The target was glycine cleavage system protein H from unclassified Thermoplasmata.

Target sequence: MTIIEGYNFPEDLYYHKDHAWAKIESDGNIRAGINDFYLKSADEITYIDLPFEDDEVIQGETCARIQSSKWIGKFVSPISGVIIKANLDLELNSTILNKSPYDKGWIIIIKPSNLKQELKNLFKVDNLRPWLKKEIEKAEKNKK

Starting nanobody, numbered sequentially rather than by an antibody scheme: EVQLVESGGGLVQAGGSLRLSCVASGISVDENTLAWYRQPPGNERDWVATIVVDVLFYADSVKGRFTVSRDNAKNTLYLQMNSLEPEDTATYYCWDLQNDIWGQGTLVTVSS

Predicted starting complex, target first:
């Protein structure tokens, strides 16, 4: 795992500017969740309103709402397609998101519809640092 | 109409090499997610490798011995198989995951 500005960003993932991550899986589907920075900023996640299987999602559009001890946030889909699975364990225990954001804390699995083009809109670890610095600056200003 | 046609199978001695081809029509090999599967005689199909855009995945049993590549101009996916073992004996299939289309398969027999 790779630590950037104090946050964990695995090298094998793609990152959306609204804090979703995407993992390309060996079956061609996309696993998605929320990155470490967002979850540490939110503190404990107390609730997530999961989307349904067969829902269509569009890259960058909200597909779930989340509630933390600090605020109400959103989960955007990092990739367009059709949801083939939602992680029902998060309904039973939403703090899995905090404890295991990149493993057990996955939110949806997507059958992608436009993957090659949409990957161009995502970051990898080698180019996300300028974006992450801006996000950290925003979060520090909001504390003041 | 999407079609996949495998070729390049045959009889080879253990330790040898073969290159399989999967010629696609109706899709582009650089746009679709494609996979190689194999079915040993009397057994279920086993996953061998997947290519998603430019990301490659291999089953543990073939890592370091098999390599997936493609030639976009020929619209062809390849499976280079090196250091073949008798356990690699199978019918090899190309699969388009997005359209759920399989090729007819090509038989590889590895003799000891």
């Amino acid at each position: 795992m790779t630590i950037i500005e104090g946050y964990n960003f695995p090298e094998d993932l793609y990152y959306h500017k609204d804090h979703a991550w995407a993992k390309i899986e060996s079956d061609g589907n996309i696993r998605a969740g929320i990155n470490d920075f967002y979850l540490k900023s939110a503190d404990e996640i107390t609730y997530i309103d999961l989307p349904f299987e067969d829902d269509e999602v569009i890259q960058g559009e909200t597909c779930a709402r989340i509630q933390s001890s600090k605020w109400i946030g959103k989960f955007v889909s990092p990739i367009s397609g059709v949801i083939i699975k939602a992680n029902l364990d998060l309904e039973l225990n939403s703090t899995i998101l905090n404890k295991s954001p990149y493993d057990k804390g996955w939110i949806i699995i997507i059958k992608p519809s436009n993957l090659k083009q949409e990957l161009k809109n995502l970051f990898k670890v080698d180019n996300l640092r300028p974006w992450l610095k801006k996000e950290i600056e925003k979060a520090e200003k909001n504390k003041k | 109409e999407v079609q996949l046609v495998e070729s390049g199978g045959g009889l080879v001695q253990a330790g040898g090499s073969l290159r399989l081809s999967c010629v696609a029509s109706g899709i582009s090999v650089d746009e679709n997610t494609l996979a190689w599967y194999r079915q040993p005689p009397g057994n279920e199909r086993d996953w061998v490798a997947t290519i998603v855009v430019d990301v490659l995945f291999y089953a543990d049993s073939v890592k370091g011995r098999f390599t997936v590549s493609r030639d976009n101009a020929k619209n062809t996916l390849y499976l280079q198989m090196n250091s073949l073992e008798p356990e690699d004996t199978a019918t090899y299939y190309c699969w388009d995951l997005q359209n759920d289309i399989w090729g007819q398969g090509t038989l590889v027999t590895v003799s000891s």

All structures were predicted, and every binding outcome came from scoring their interfaces rather than from measurement.

## Design 1: F57G

With F57G in CDR2, the nanobody was predicted to bind far worse than the starting design. The phenylalanine had rested against target I24, E25 and S26, where a strand runs into a loop. Glycine left no side chain to cover this stretch, and the binder could no longer be placed reliably, suggesting that the ring was an anchor. F57 was kept.

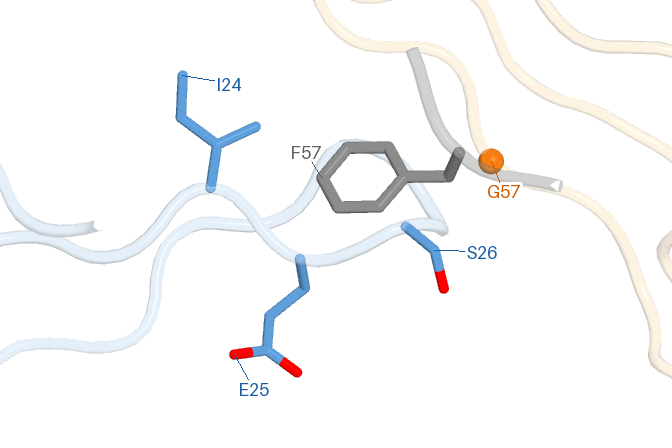
F57G beside target I24, E25 and S26, with the old side chain in gray, the new residue in orange and target residues in blue. Only one of the repeated predictions is pictured each time, with dashes for its possible hydrogen bonds; the text follows the consensus of the predictions, so the two can differ.

## Design 2: V55I

The CDR2 mutation V55I improved predicted binding and gave the best design so far. Like valine, isoleucine only grazed target Y14 and I24, so its own contacts did not explain the gain.

Changes in CDR3 may have mattered more. Binder Q98 gained hydrogen bonds from its backbone to target K111 and from its side chain to the backbone of target P112. Binder L97 shifted from target D27 to G28, while in CDR2, V53 lost its packing with target L119.

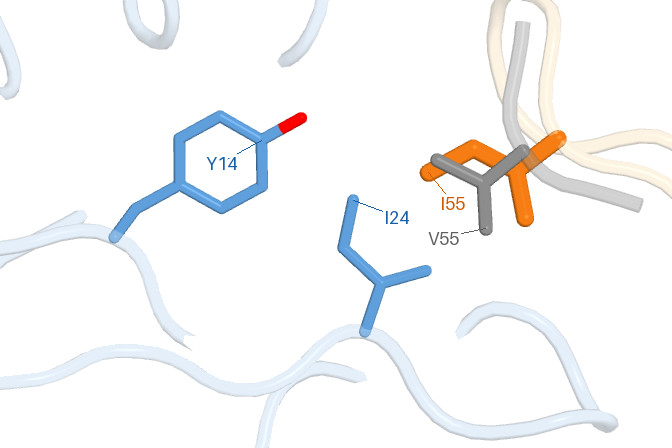
V55I near target Y14 and I24.

## Design 3: D30N+V53T+L97V+Q98R

The combination D30N+V53T+L97V+Q98R ranked far worse than design 2. In CDR1, neutral N30 replaced a salt bridge to target K116 with hydrogen bonds. In CDR2, T53 still met target L115 and K116 and added L119, but brought a hydroxyl to a largely nonpolar helical patch. In CDR3, the shorter V97 gave up target G28 and a backbone hydrogen bond to K111, and R98 lost both of the glutamine's hydrogen bonds. Any of these changes could have contributed.

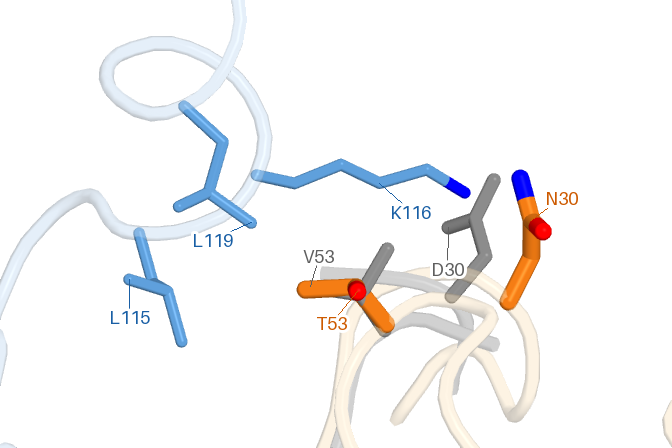
V53T and D30N with target L115, K116 and L119.

## Design 4: T33A+V52I+V53T+L97D

The predicted effect of T33A+V52I+V53T+L97D was strongly negative, and no dependable complex emerged. Beforehand, binder T33 had skimmed target D27 and G28, while binder V52, V53 and L97 had lain against target I24, the L115/K116 pair and G28, respectively. An aspartate at 97 may have been repelled by target D27, but the four mutations could not be separated.

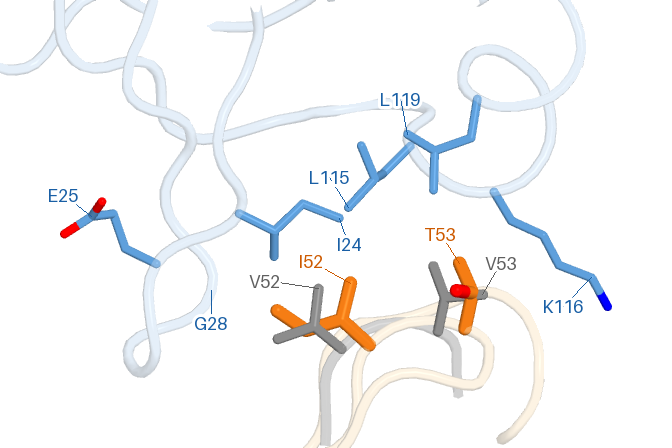
V52I and V53T with target I24, G28, L115 and K116.

## Design 5: E31G+L56T+W95E+L97Y

Adding E31G+L56T+W95E+L97Y to design 2 improved predicted binding, and all four mutations were carried forward. In CDR3, Y97 kept the backbone hydrogen bond to target K111, packed against N29 and K111, and hydrogen-bonded to N29. Tyrosine suits such a site because its ring can lie along a lysine's carbon chain while its hydroxyl serves a polar partner. Binder D100 also gained a salt bridge to target K111 and binder T33 settled against target G28, although the backbone of binder Q98 lost its hydrogen bond.

Binder position 31 remained marginal to target K116, position 56 stayed off the interface, and W95E removed a faint contact with target D27. The contacts pointed to Y97, but this design did not isolate it.

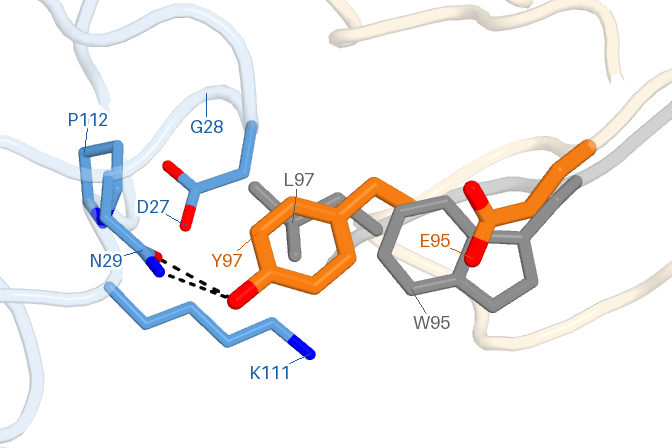
L97Y and W95E with target D27, G28, N29 and K111.

## Design 6: S28I+T33S

The CDR1 pair S28I+T33S was superior by the score and became the best design so far. Binder position 28 had no lasting contact before or after. Serine at 33, a methyl group smaller than threonine, eased away from target G28, and binder Y97 now packed there. The smaller residue may have made room for the ring, though neither mutation was tested alone.

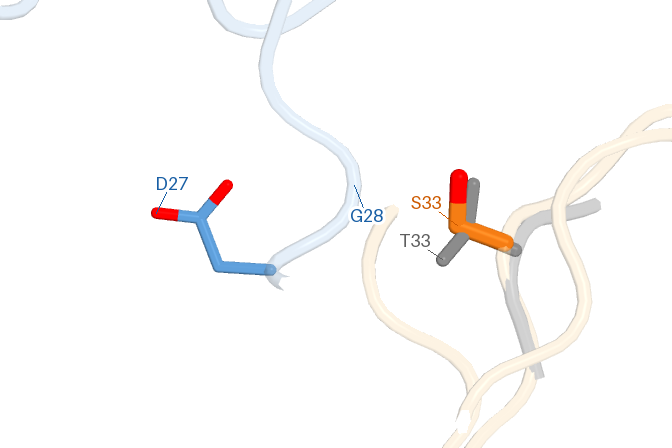
T33S next to target D27 and G28.

## Design 7: Y97W

Y97W sharply reduced predicted binding relative to design 6. Tryptophan preserved the packing and hydrogen bond with target N29, but lost the packing on G28 and K111 and the backbone hydrogen bond to K111. The salt bridge from binder D100 disappeared too. The larger ring apparently could not fit as tyrosine had.

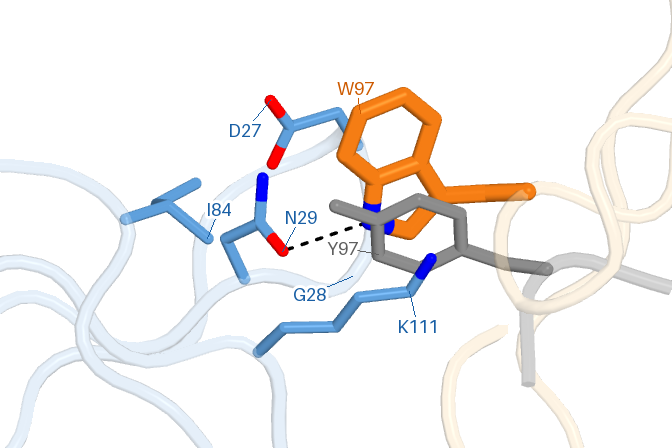
Y97W among target G28, N29, I84 and K111.

## Design 8: G31D+I55V+F57M+Y97F

The design carrying G31D+I55V+F57M+Y97F was predicted to bind far worse. Binder D31 gained a salt bridge to target K116, and binder V55 remained peripheral. However, methionine at 57 no longer covered target I24, and phenylalanine at 97 sat against target D27 and G28, having let go of N29 and K111. Tyrosine's hydroxyl may have helped position that ring, although the other mutations clouded the comparison.

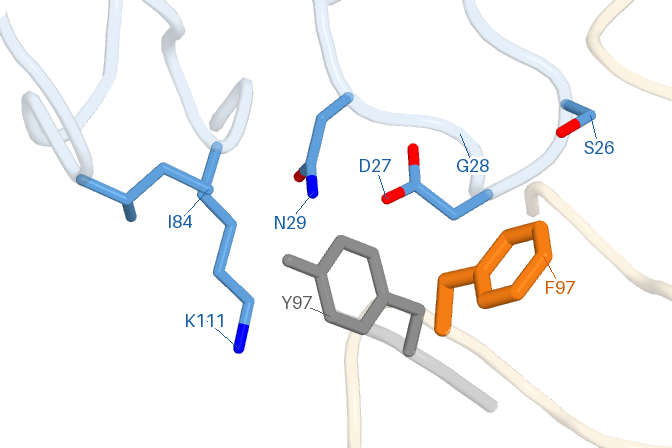
Y97F with target D27, G28, N29 and K111.

## Design 9: T50D+F57G

In CDR2, T50D+F57G ranked far worse and yielded no trustworthy binding geometry. Binder T50 had packed against target S26 and hydrogen-bonded to its backbone, while binder F57 had covered target I24 through S26. Because F57G alone had already been very damaging in the starting design, this result said little about the aspartate.

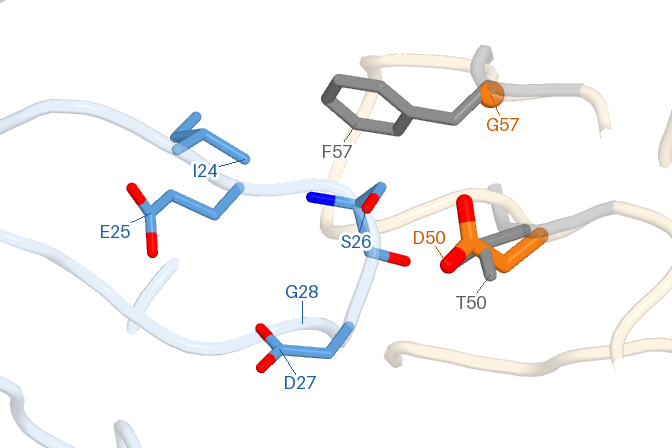
T50D+F57G laid onto the earlier design's pose, beside target I24 through G28.

## Design 10: G31A

G31A in CDR1 had a negative predicted effect. Alanine, like glycine, only brushed target K116, but binder Q98 lost its hydrogen bond to the backbone of target P112. The local contacts offered no explanation. Glycine can adopt backbone angles that other residues resist, and the loop may have benefited from that freedom.

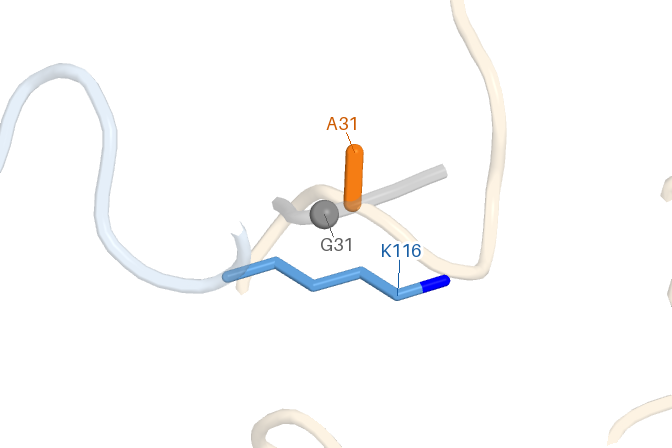
G31A near target K116.

## Design 11: G31D+Y97L

G31D+Y97L was far inferior to design 6 by the score. Binder D31 again formed a salt bridge with target K116, and binder Q98 regained its backbone hydrogen bond to target K111. Leucine at 97, however, made only glancing contacts with target D27, G28 and K111. The new bonds apparently could not offset the loss of the tyrosine, the glycine or both.

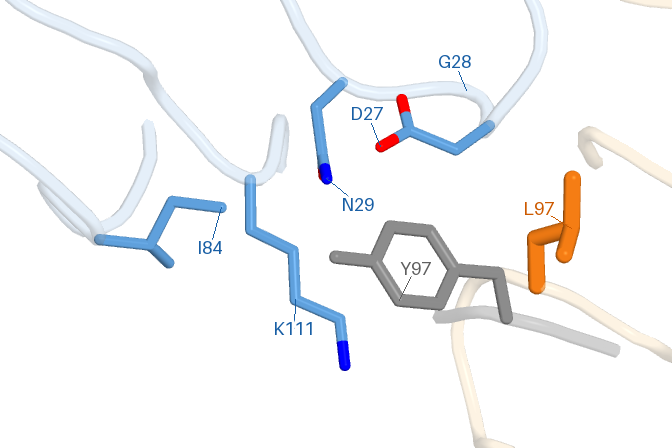
Y97L with target D27, G28, N29 and K111.

## Design 12: G31Q+V52F+Q98Y+D100W

Predicted binding was greatly reduced by G31Q+V52F+Q98Y+D100W, and the modelled complex was too uncertain to interpret. Besides filling in binder G31, the mutations put bulky aromatics where V52 had met target I24, Q98 had bonded to target P112 and D100 had paired with target K111. Crowding and lost polar partners were both plausible causes.

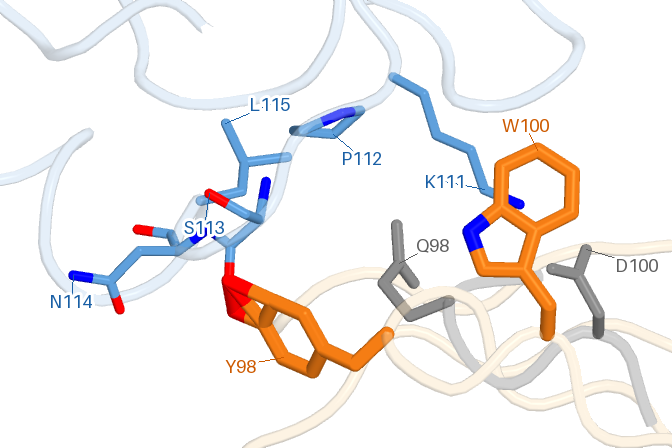
Q98Y and D100W beside target K111 through L115.

## Design 13: T50I

With T50I alone, the nanobody was predicted to bind far worse. Isoleucine still lay against target S26 but had no hydroxyl to bond with its backbone, and binder Q98 lost its hydrogen bond to target P112. Both side chains are beta-branched, so the result suggested that this CDR2 site needed threonine's polarity, its smaller size or both.

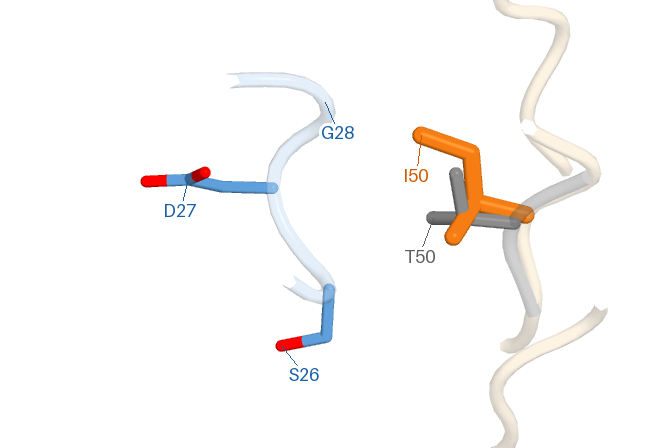
T50I against target S26, D27 and G28.

## Design 14: S33Y+F57S+Q98W+D100W

S33Y+F57S+Q98W+D100W ranked far worse, with no convincing placement on the target. The mutations removed the ring over target I24 through S26 and the side chains that had bonded to target P112 and K111. They also added bulk where binder S33 had lightly met target G28. No single cause could be assigned.

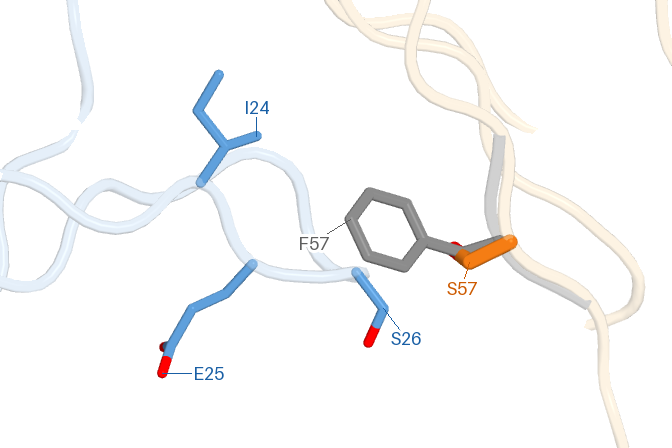
F57S laid onto the earlier design's pose, with target I24, E25 and S26.

## Design 15: S33R

The CDR1 mutation S33R had a strongly negative predicted effect. Where serine had hardly reached target G28, arginine packed against D27 and G28 and hydrogen-bonded to the D27 backbone. These added contacts did not explain the drop. Confining a long, charged side chain without a salt bridge may have cost more than it returned.

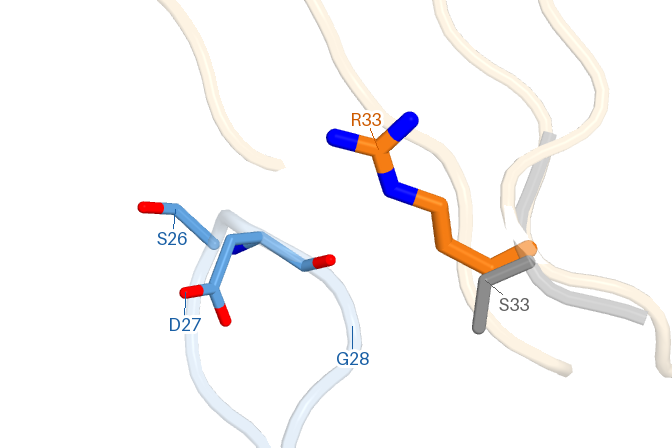
S33R beside target S26, D27 and G28.

## Design 16: F57K

F57K was far inferior by the score. The packing against target I24, E25 and S26 gave way to an unreliable complex, as it had with glycine. Lysine has a long carbon chain, but its flexibility and charge probably made it a poor substitute for a flat, nonpolar ring.

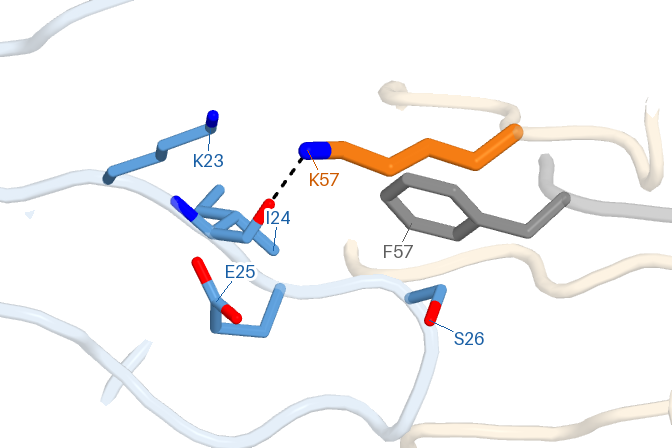
F57K with target K23, I24, E25 and S26.

## Design 17: G31S

G31S reduced predicted binding. Serine lost even glycine's slight contact with target K116. Binder N32 and V53 gained packing against target L115 and L119, respectively, and the hydrogen bond from binder Q98 moved from the backbone of target P112 to that of S113. As with alanine, a small addition in CDR1 seemed to unsettle CDR3.

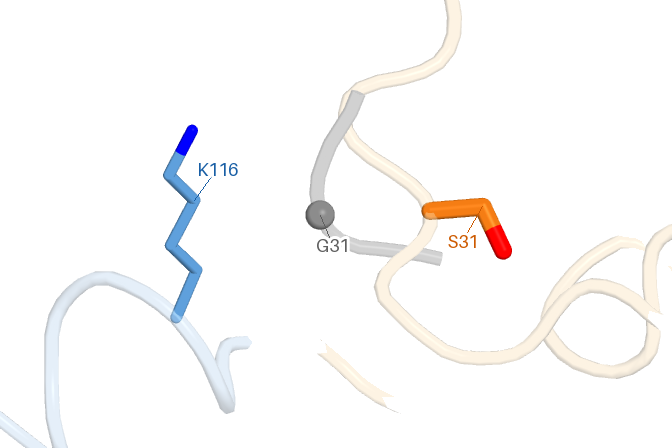
G31S near target K116.

## Design 18: Q98G

In CDR3, Q98G ranked far worse than the best design so far. Glycine made a backbone hydrogen bond to target K111, but the side-chain bond to target P112 was gone. Neighbouring binder Y97 shifted onto target D27, losing its packing on G28 and N29 and its backbone bond to K111. The glutamine may therefore have both gripped the target and held the tyrosine in place.

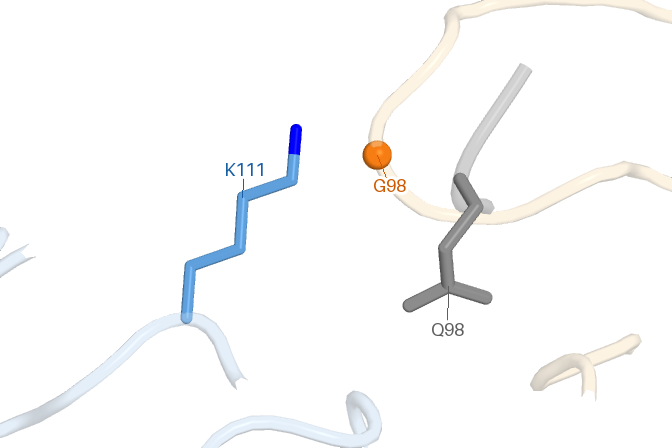
Q98G near target K111, with the old binder laid onto the new pose.

## The best design and what the predictions favored

Design 6 was the best overall. It carried S28I+E31G+T33S+V55I+L56T+W95E+L97Y and was predicted to bind far better than the starting nanobody, with a confidently modelled interface.

Final sequence: EVQLVESGGGLVQAGGSLRLSCVASGIIVDGNSLAWYRQPPGNERDWVATIVVDITFYADSVKGRFTVSRDNAKNTLYLQMNSLEPEDTATYYCEDYQNDIWGQGTLVTVSS

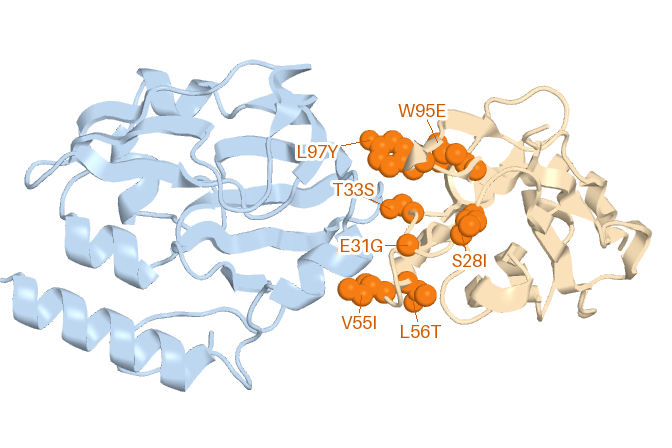
The final complex, with the target in pale blue, the binder in pale orange and side chains that differ from the start as orange spheres.

Against target I24 through N29, the predictions favored a nonpolar ring at binder F57, a small hydrogen-bonding side chain at T50, and tyrosine at 97 to span target G28, N29 and K111. Binder V52 and framework W47 added packing on target I24 and S26, respectively. On the strand holding target K111 and P112, the favored partners were polar: binder Q98 for the P112 backbone and an acidic D100 for the lysine. Binder D30 and V53 supplied charge and nonpolar packing at the target helix around K116, although D30, V52, V53 and D100 were never changed alone and W47 was never changed.

The predictions also favored small residues in CDR1, with glycine at 31 and serine at 33. They disfavored replacing F57, exchanging Y97 even for another aromatic, removing the hydrogen-bonding groups at 50 or 98, and enlarging 31 or 33, even when the larger residue made new contacts.